Scientist: A phenylalanine sits on one of the strands of this site, its ring available to a binder. What protein does it belong to?

Colleague: The single-stranded DNA-binding protein of a Saprospiraceae bacterium. All structures and binding effects here are predictions, and none of these binders has been made or measured.

Scientist: The target sequence is: MVNKVILIGNLGQDPEIRQFETNSVASFSLATSESYIDKAGQKQTITEWHRISVWGKAAEIVQKYLKKGSKVYVEGKLTYRKYTDTQGVERNVTEIKADNFRFLDSASSSGTSNFAPKDDEKPIDAPNFDESMDDLPF

The starting design, a 68-residue minibinder, is: SEIERQIAEVEAKMAKLQAEMDAVVAEMNARGGPSSAEEKRYMDNYHGPFMDLDMELMKLEEELAKAQ

Predicted complex (target, then binder):
Amino acid sequence: MVNKVILIGNLGQDPEIRQFETNSVASFSLATSESYIDKAGQKQTITEWHRISVWGKAAEIVQKYLKKGSKVYVEGKLTYRKYTDTQGVERNVTEIKADNFRFLDSASSSGTSNFAPKDDEKPIDAPNFDESMDDLPF
Amino acid sequence: SEIERQIAEVEAKMAKLQAEMDAVVAEMNARGGPSSAEEKRYMDNYHGPFMDLDMELMKLEEELAKAQ
């Protein structure tokens, strides 16, 4: 079985960060766009928005380095949740749980901080402990 | 414009929810952090709704840009 999503896009807003005593989560929306030429010869753009969550230590990296408009490469998996909104309507939520990402926006200010983003070697190791990858004969 | 009014409404809902989220997280942390069940309820009752509003905001801002 395979559950893999690969996206390159831009953040719609600064990430939402929540720090619990024993864990952290960062959440953000990511825009991907596709363009085509319509019948009138005009360029049209279709934008899709994706919900991204990042758990654990990687969430701290998201907090530090990603902001509205940041370009990022994301690898993760589709997850699905249900909740009931305040009007009693059951909502189905599709979210991408990221297990790896890379900053593609090299315009970072490395100012005075020694925490300037290091190359890509820092593991987004949020231990790929998701066991949903089944061993199937395909 | 109506789109701008809708954006302001969504932003106000997000700000209110964010304040509630801050308070709930602080309360859970004061008790030593959430259990797995409490974490799931937080994700369902606060994070999910917040992300829905965020997505609605993104779509409204896109609509506004097209209308200009």
């Amino acid at each position: 079985m395979v559950n893999k999503v690969i996206l390159i896009g831009n953040l719609g807003q600064d990430p939402e960060i929540r720090q619990f005593e024993t864990n952290s989560v960062a959440s953000f929306s990511l825009a991907t766009s596709e363009s085509y030429i319509d019948k009138a010869g005009q360029k049209q753009t279709i934008t899709e928005w994706h919900r991204i969550s990042v758990w654990g230590k990687a969430a701290e990296i998201v907090q530090k380095y990603l902001k509205k408009g940041s370009k990022v490469y994301v690898e993760g998996k589709l997850t699905y949740r249900k909740y009931t909104d305040t009007q009693g309507v059951e909502r189905n939520v599709t979210e991408i749980k990221a297990d790896n990402f890379r900053f593609l926006d090299s315009a970072s200010s490395s100012g005075t901080s020694n925490f300037a983003p290091k190359d890509d070697e820092k593991p987004i190791d949020a231990p790929n402990f998701d066991e949903s990858m089944d061993d199937l004969p395909f | 414009s109506e789109i701008e009014r809708q954006i302001a409404e969504v932003e106000a809902k997000m700000a209110k929810l964010q304040a509630e989220m801050d308070a709930v997280v602080a309360e859970m942390n004061a008790r030593g952090g959430p259990s797995s069940a409490e974490e799931k309820r937080y994700m369902d009752n606060y994070h999910g709704p917040f992300m829905d509003l965020d997505m609605e905001l993104m779509k409204l801002e896109e609509e506004l840009a097209k209308a200009q």

How do they meet?

Colleague: The binder's first helix lies against target E16, R18 and that phenylalanine, F20. Its second helix runs across the strands, from target W55 and Y83 to W49 and T47. Each variant is compared with the parent sequence, the best design up to that point.

Scientist: What does G48H do in the binder's second helix?

Colleague: That variant is expected to be a stronger binder. Glycine only grazes target R51 and Y83, whereas histidine rests against Y83 and V93. The ring probably fills space that glycine leaves empty, and histidine also suits a helix better. Although binder Y42 loses its hydrogen bond to target R18, G48H enters the parent sequence.

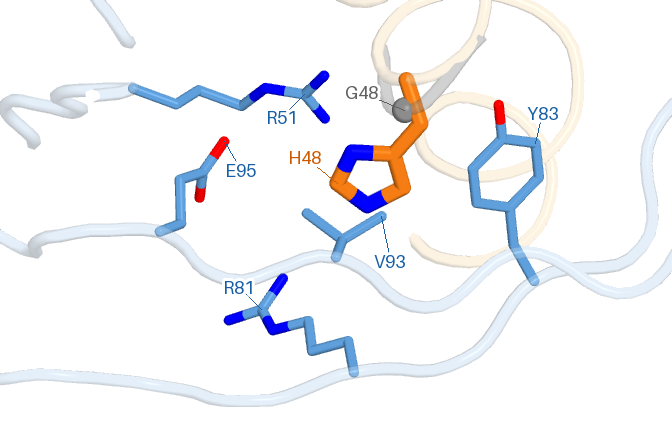
Binder replacement G48H near target R51, Y83 and V93, with the old side chain gray, the new one orange and target residues blue. Here and below, any dashes link polar atoms that lie close in one sampled model; the text follows the consensus of the predictions, so the two can differ.

Scientist: And E62Q, toward the end of that helix?

Colleague: A weaker binder is expected. Like glutamate, glutamine touches target T47 and hydrogen-bonds to W49, so the contacts don't explain the drop. The negative charge may matter, perhaps because a carboxylate accepts hydrogen bonds more strongly than an amide.

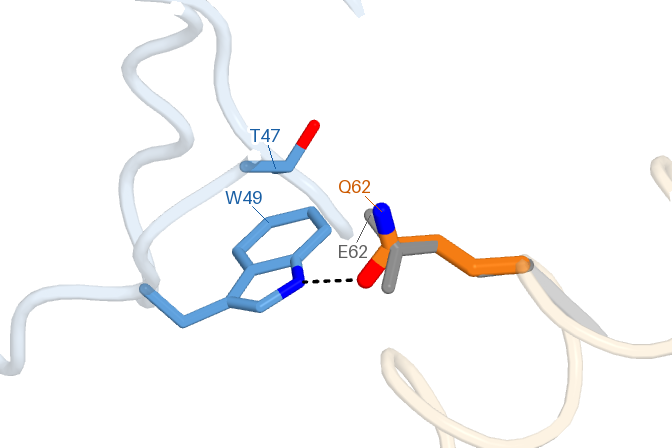
Binder replacement E62Q beside target T47 and W49.

Scientist: How does V25M fare in the first helix?

Colleague: It is expected to be a much weaker binder. Valine sits against target F20, but with methionine the complex cannot be placed reliably, leaving no new contacts to read. The longer side chain may crowd the ring.

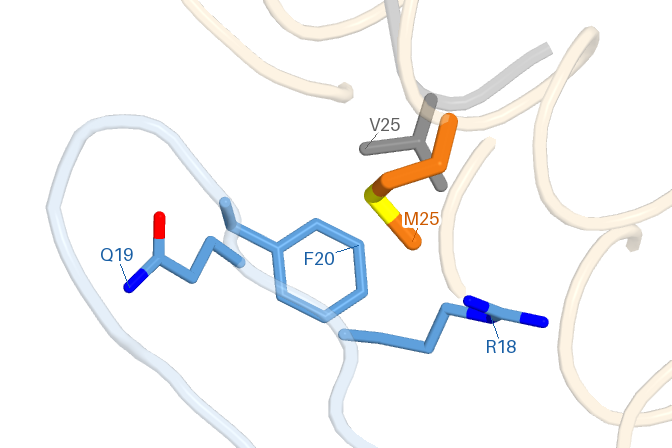
Binder replacement V25M near target R18, Q19 and F20.

Scientist: What about E62I?

Colleague: The prediction is a far weaker binder, with no dependable binding arrangement. Isoleucine has neither a charge nor a polar tip, so it cannot reproduce glutamate's hydrogen bond to target W49, a plausible part of the cost. Glutamate stays.

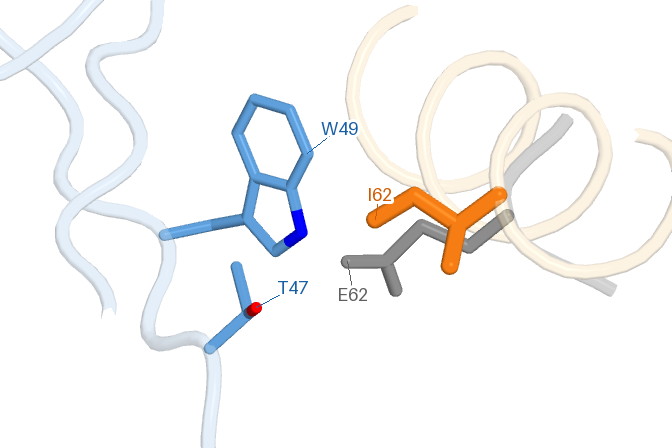
Binder replacement E62I with target T47 and W49.

Scientist: Does M58I change anything in the second helix?

Colleague: It is expected to bind about as well as the parent sequence. Isoleucine covers target G12, Q13 and W49, just as methionine does. Binder E61 gains a hydrogen bond to target Q13, while binder E62 loses its packing against T47. The two hydrophobic side chains seem interchangeable here, and methionine remains.

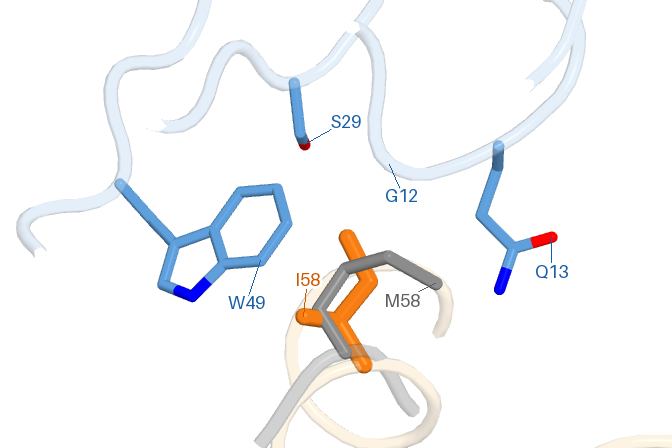
Binder replacement M58I among target G12, Q13, S29 and W49.

Scientist: What happens with D22E in the first helix?

Colleague: This one is expected to be a weaker binder. Aspartate forms a salt bridge with target R18, while glutamate finds no lasting partner. Other contacts along the helix go too: binder Q18 with target E16, binder M21 with target R18, and the packing of binder N29 against target E21. The charge is the same, so the extra methylene probably puts the carboxylate out of position.

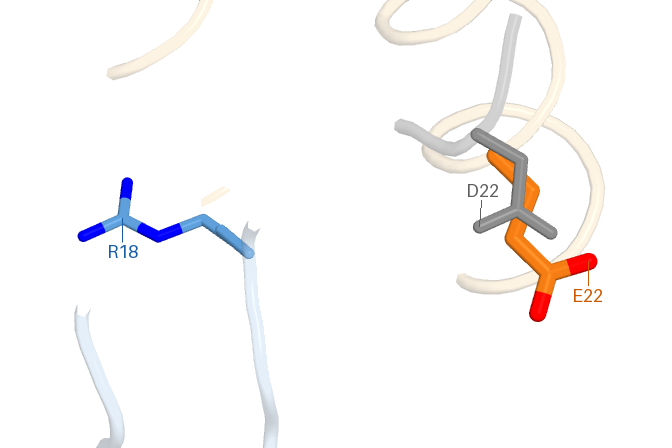
Binder replacement D22E next to target R18.

Scientist: And V25L?

Colleague: Leucine is expected to make a much weaker binder, and where it would dock is uncertain. Like methionine, it is hydrophobic but reaches farther than valine. Together they suggest that the space against target F20 fits only a compact side chain.

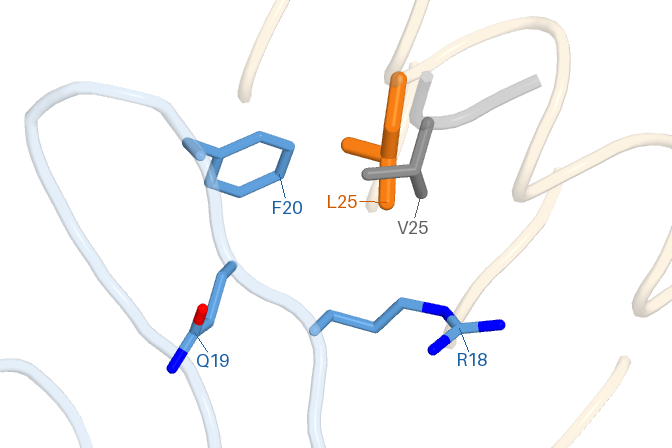
Binder replacement V25L near target R18, Q19 and F20.

Scientist: Where does E62N come out?

Colleague: It is expected to be a weaker binder, and its placement on the target is unclear. Asparagine is neutral and shorter than glutamate, so it may not reach target T47 and W49. Glutamine, isoleucine and asparagine all remove the charge, which could be their shared drawback.

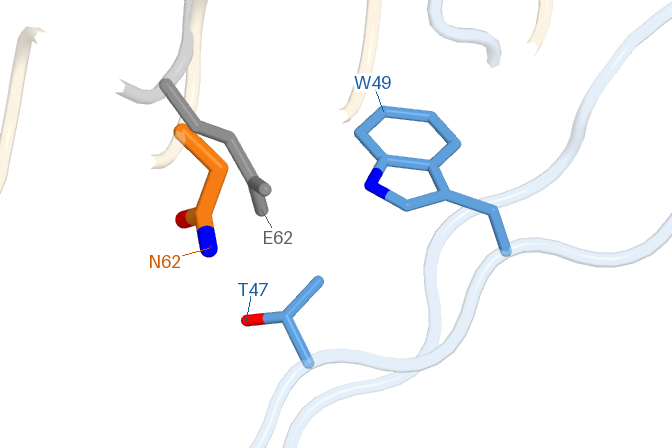
Binder replacement E62N beside target T47 and W49.

Scientist: What does Q18R bring to the binder's first helix?

Colleague: A stronger binder is expected. Glutamine's hydrogen bond to target E16 becomes a salt bridge from arginine. The new positive charge also lies close to the target's own R18, but the attraction to E16 apparently outweighs that repulsion. The parent sequence now carries G48H+Q18R.

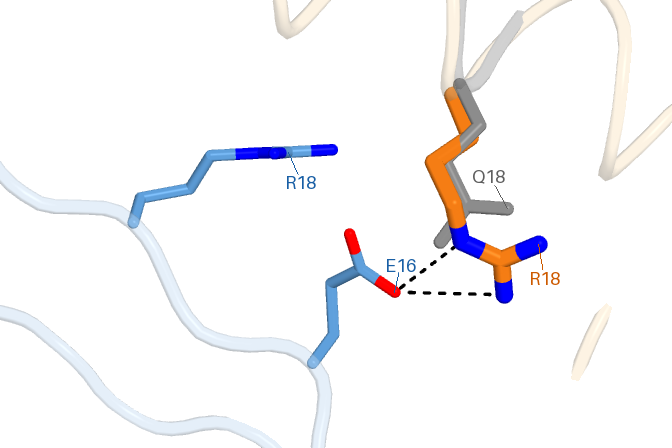
Binder replacement Q18R with target E16 and R18.

Scientist: How about E39N, early in the second helix?

Colleague: That variant is expected to be a far weaker binder, and no trustworthy complex emerges. Glutamate, which lies against target W55 in the starting design, touches the target's terminal F138 in the parent sequence. Asparagine is shorter, uncharged and less favorable in a helix, but the contacts don't tell us which of these matters.

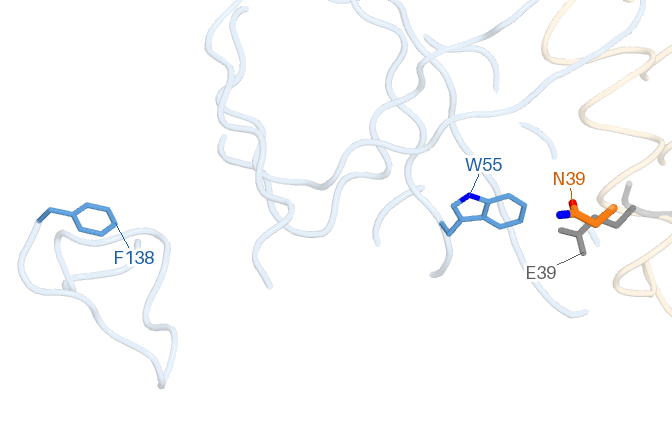
Binder replacement E39N near target W55 and F138.

Scientist: And D44F, farther along that helix?

Colleague: It is expected to be a weaker binder. Both side chains touch target Y83, and binder D52 even gains packing against that ring, so the contacts leave the loss unexplained. Aspartate pairs with target R81 in the starting design, which hints that a negative charge suits this neighborhood.

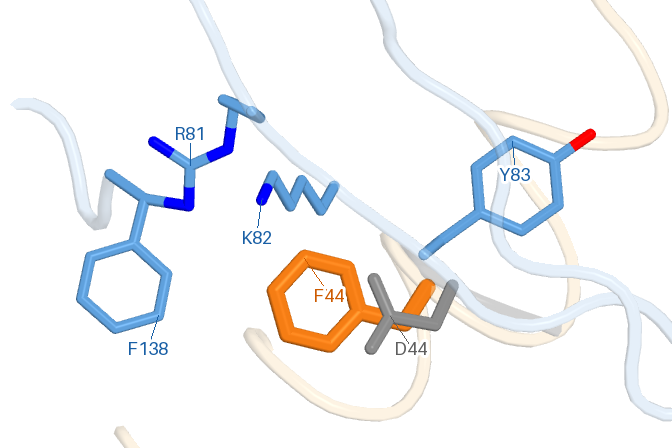
Binder replacement D44F near target R81, K82, Y83 and F138.

Scientist: What is the outlook for M58N?

Colleague: A much stronger binder is expected. Methionine simply packs against target G12, Q13 and W49. Asparagine keeps the W49 contact and hydrogen-bonds to Q13 and S29. Its neighbors settle in too, binder D54 against target Q13 and binder M55 against target S29 and H50, although binder M51 loses touch with target S27. Since isoleucine makes no difference, the gain likely comes from a small amide satisfying polar groups that a hydrophobic side chain only covers. M58N joins the parent sequence.

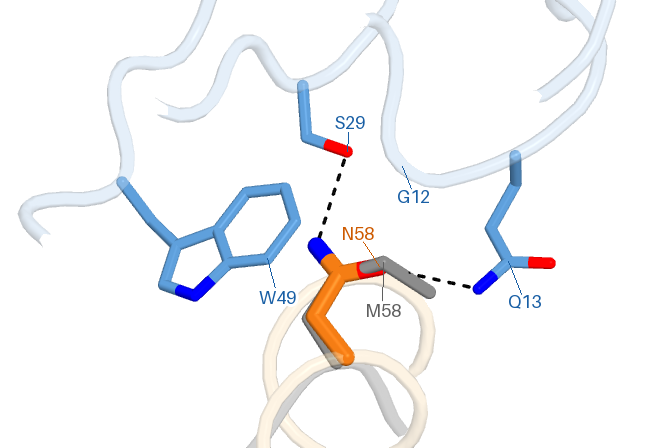
Binder replacement M58N among target G12, Q13, S29 and W49.

Scientist: What does H48F do?

Colleague: Predicted binding is essentially unchanged. Phenylalanine keeps histidine's contacts with target Y83 and V93 and reaches R81 as well. This suggests that the ring matters more than histidine's nitrogens. With no clear gain, histidine stays.

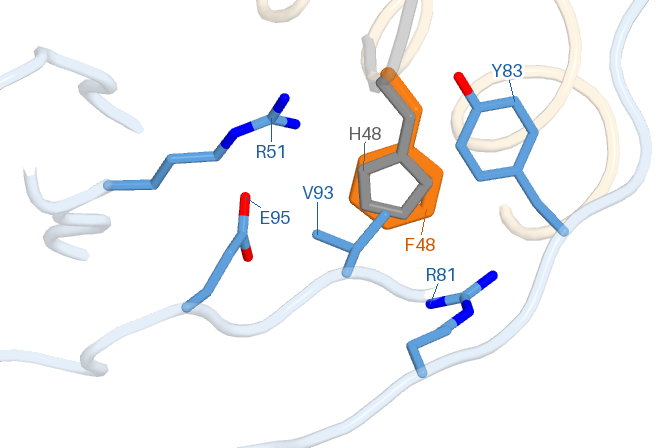
Binder replacement H48F near target R81, Y83 and V93.

Scientist: And L57G, in the second helix?

Colleague: The variant is expected to be a much weaker binder. Leucine leans on target Q13, and glycine holds no stable contact. Binder E61 also loses its hydrogen bond to Q13, and binder M55 comes away from target S29, though binder M51 regains target S27. Glycine probably both strips away packing and loosens the helix that presents these residues.

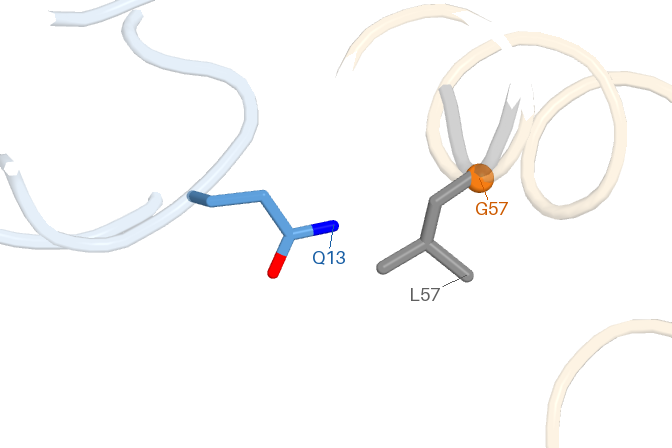
Binder replacement L57G beside target Q13.

Scientist: How does M51I compare, midway along that helix?

Colleague: It is expected to be a weaker binder. Methionine lies against target F28 and R51, while isoleucine keeps only R51. New contacts do appear: binder H47 hydrogen-bonds to target S27, the backbone of binder H48 bonds to target R51, and binder N58 touches target G12. They apparently don't make up for losing methionine's flexible reach to F28.

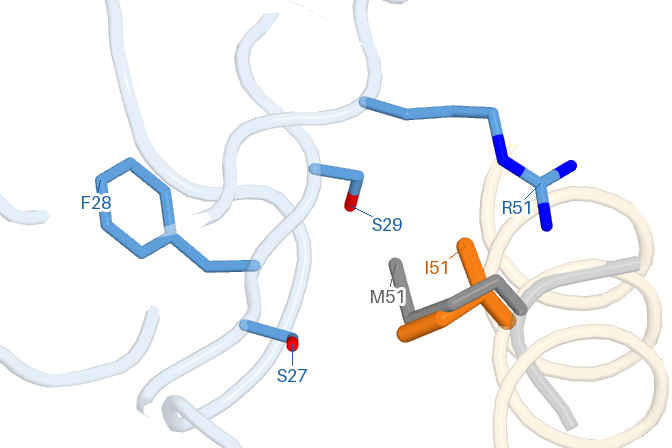
Binder replacement M51I near target S27, F28, S29 and R51.

Scientist: What about H48W?

Colleague: It is expected to be neither a stronger nor a weaker binder. Tryptophan extends beyond target Y83 and V93 to R81 and E95, and binder M51 picks up target S27. However, binder H47 loses its hydrogen bond to target E95, binder M51 leaves target R51, and binder M55 leaves target S29. The gains and losses seem to cancel, and histidine is kept.

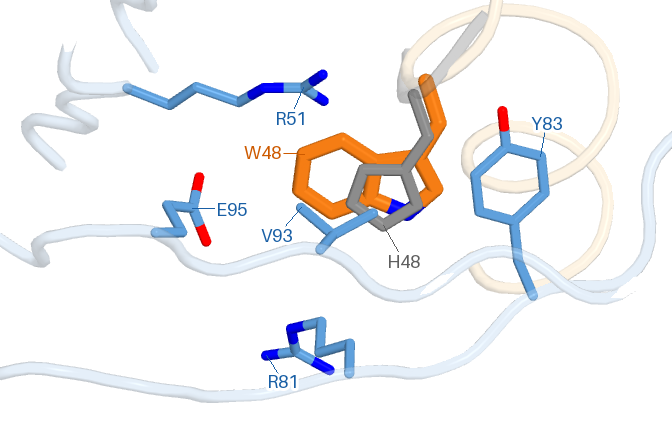
Binder replacement H48W near target R81, Y83, V93 and E95.

Scientist: Which design is best overall?

Colleague: The one carrying G48H+Q18R+M58N. It is expected to be a much stronger binder than the starting design, and its interface is modelled with confidence. Its sequence is: SEIERQIAEVEAKMAKLRAEMDAVVAEMNARGGPSSAEEKRYMDNYHHPFMDLDMELNKLEEELAKAQ

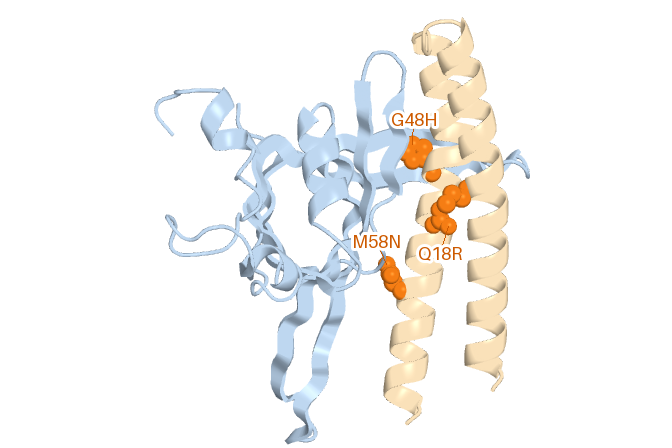
The whole final complex, with the target pale blue, the binder pale orange and the side chains that differ from the start as orange spheres.

Scientist: So what does this target want from a binder?

Colleague: On the first helix, the predictions favor arginine at binder position 18 facing target E16, a short aspartate at 22 facing target R18, and a compact valine at 25 against target F20.

On the second helix, they favor a ring at binder position 48 against target Y83 and V93, with histidine doing as well as larger ones. Methionine at 51 reaches target F28, and leucine at 57 rests on target Q13. Asparagine at 58, hydrogen-bonding to target Q13 and S29, gives the largest predicted gain. Glutamate is favored at 62, by target T47 and W49, and the acidic residues at 39 and 44 do better than the replacements tried.

The predictions argue against longer side chains at binder positions 22 and 25, isoleucine at 51, glycine at 57 and a neutral residue at 62. Extra contacts alone are no guarantee, and reach and polarity seem to count for more than bulk.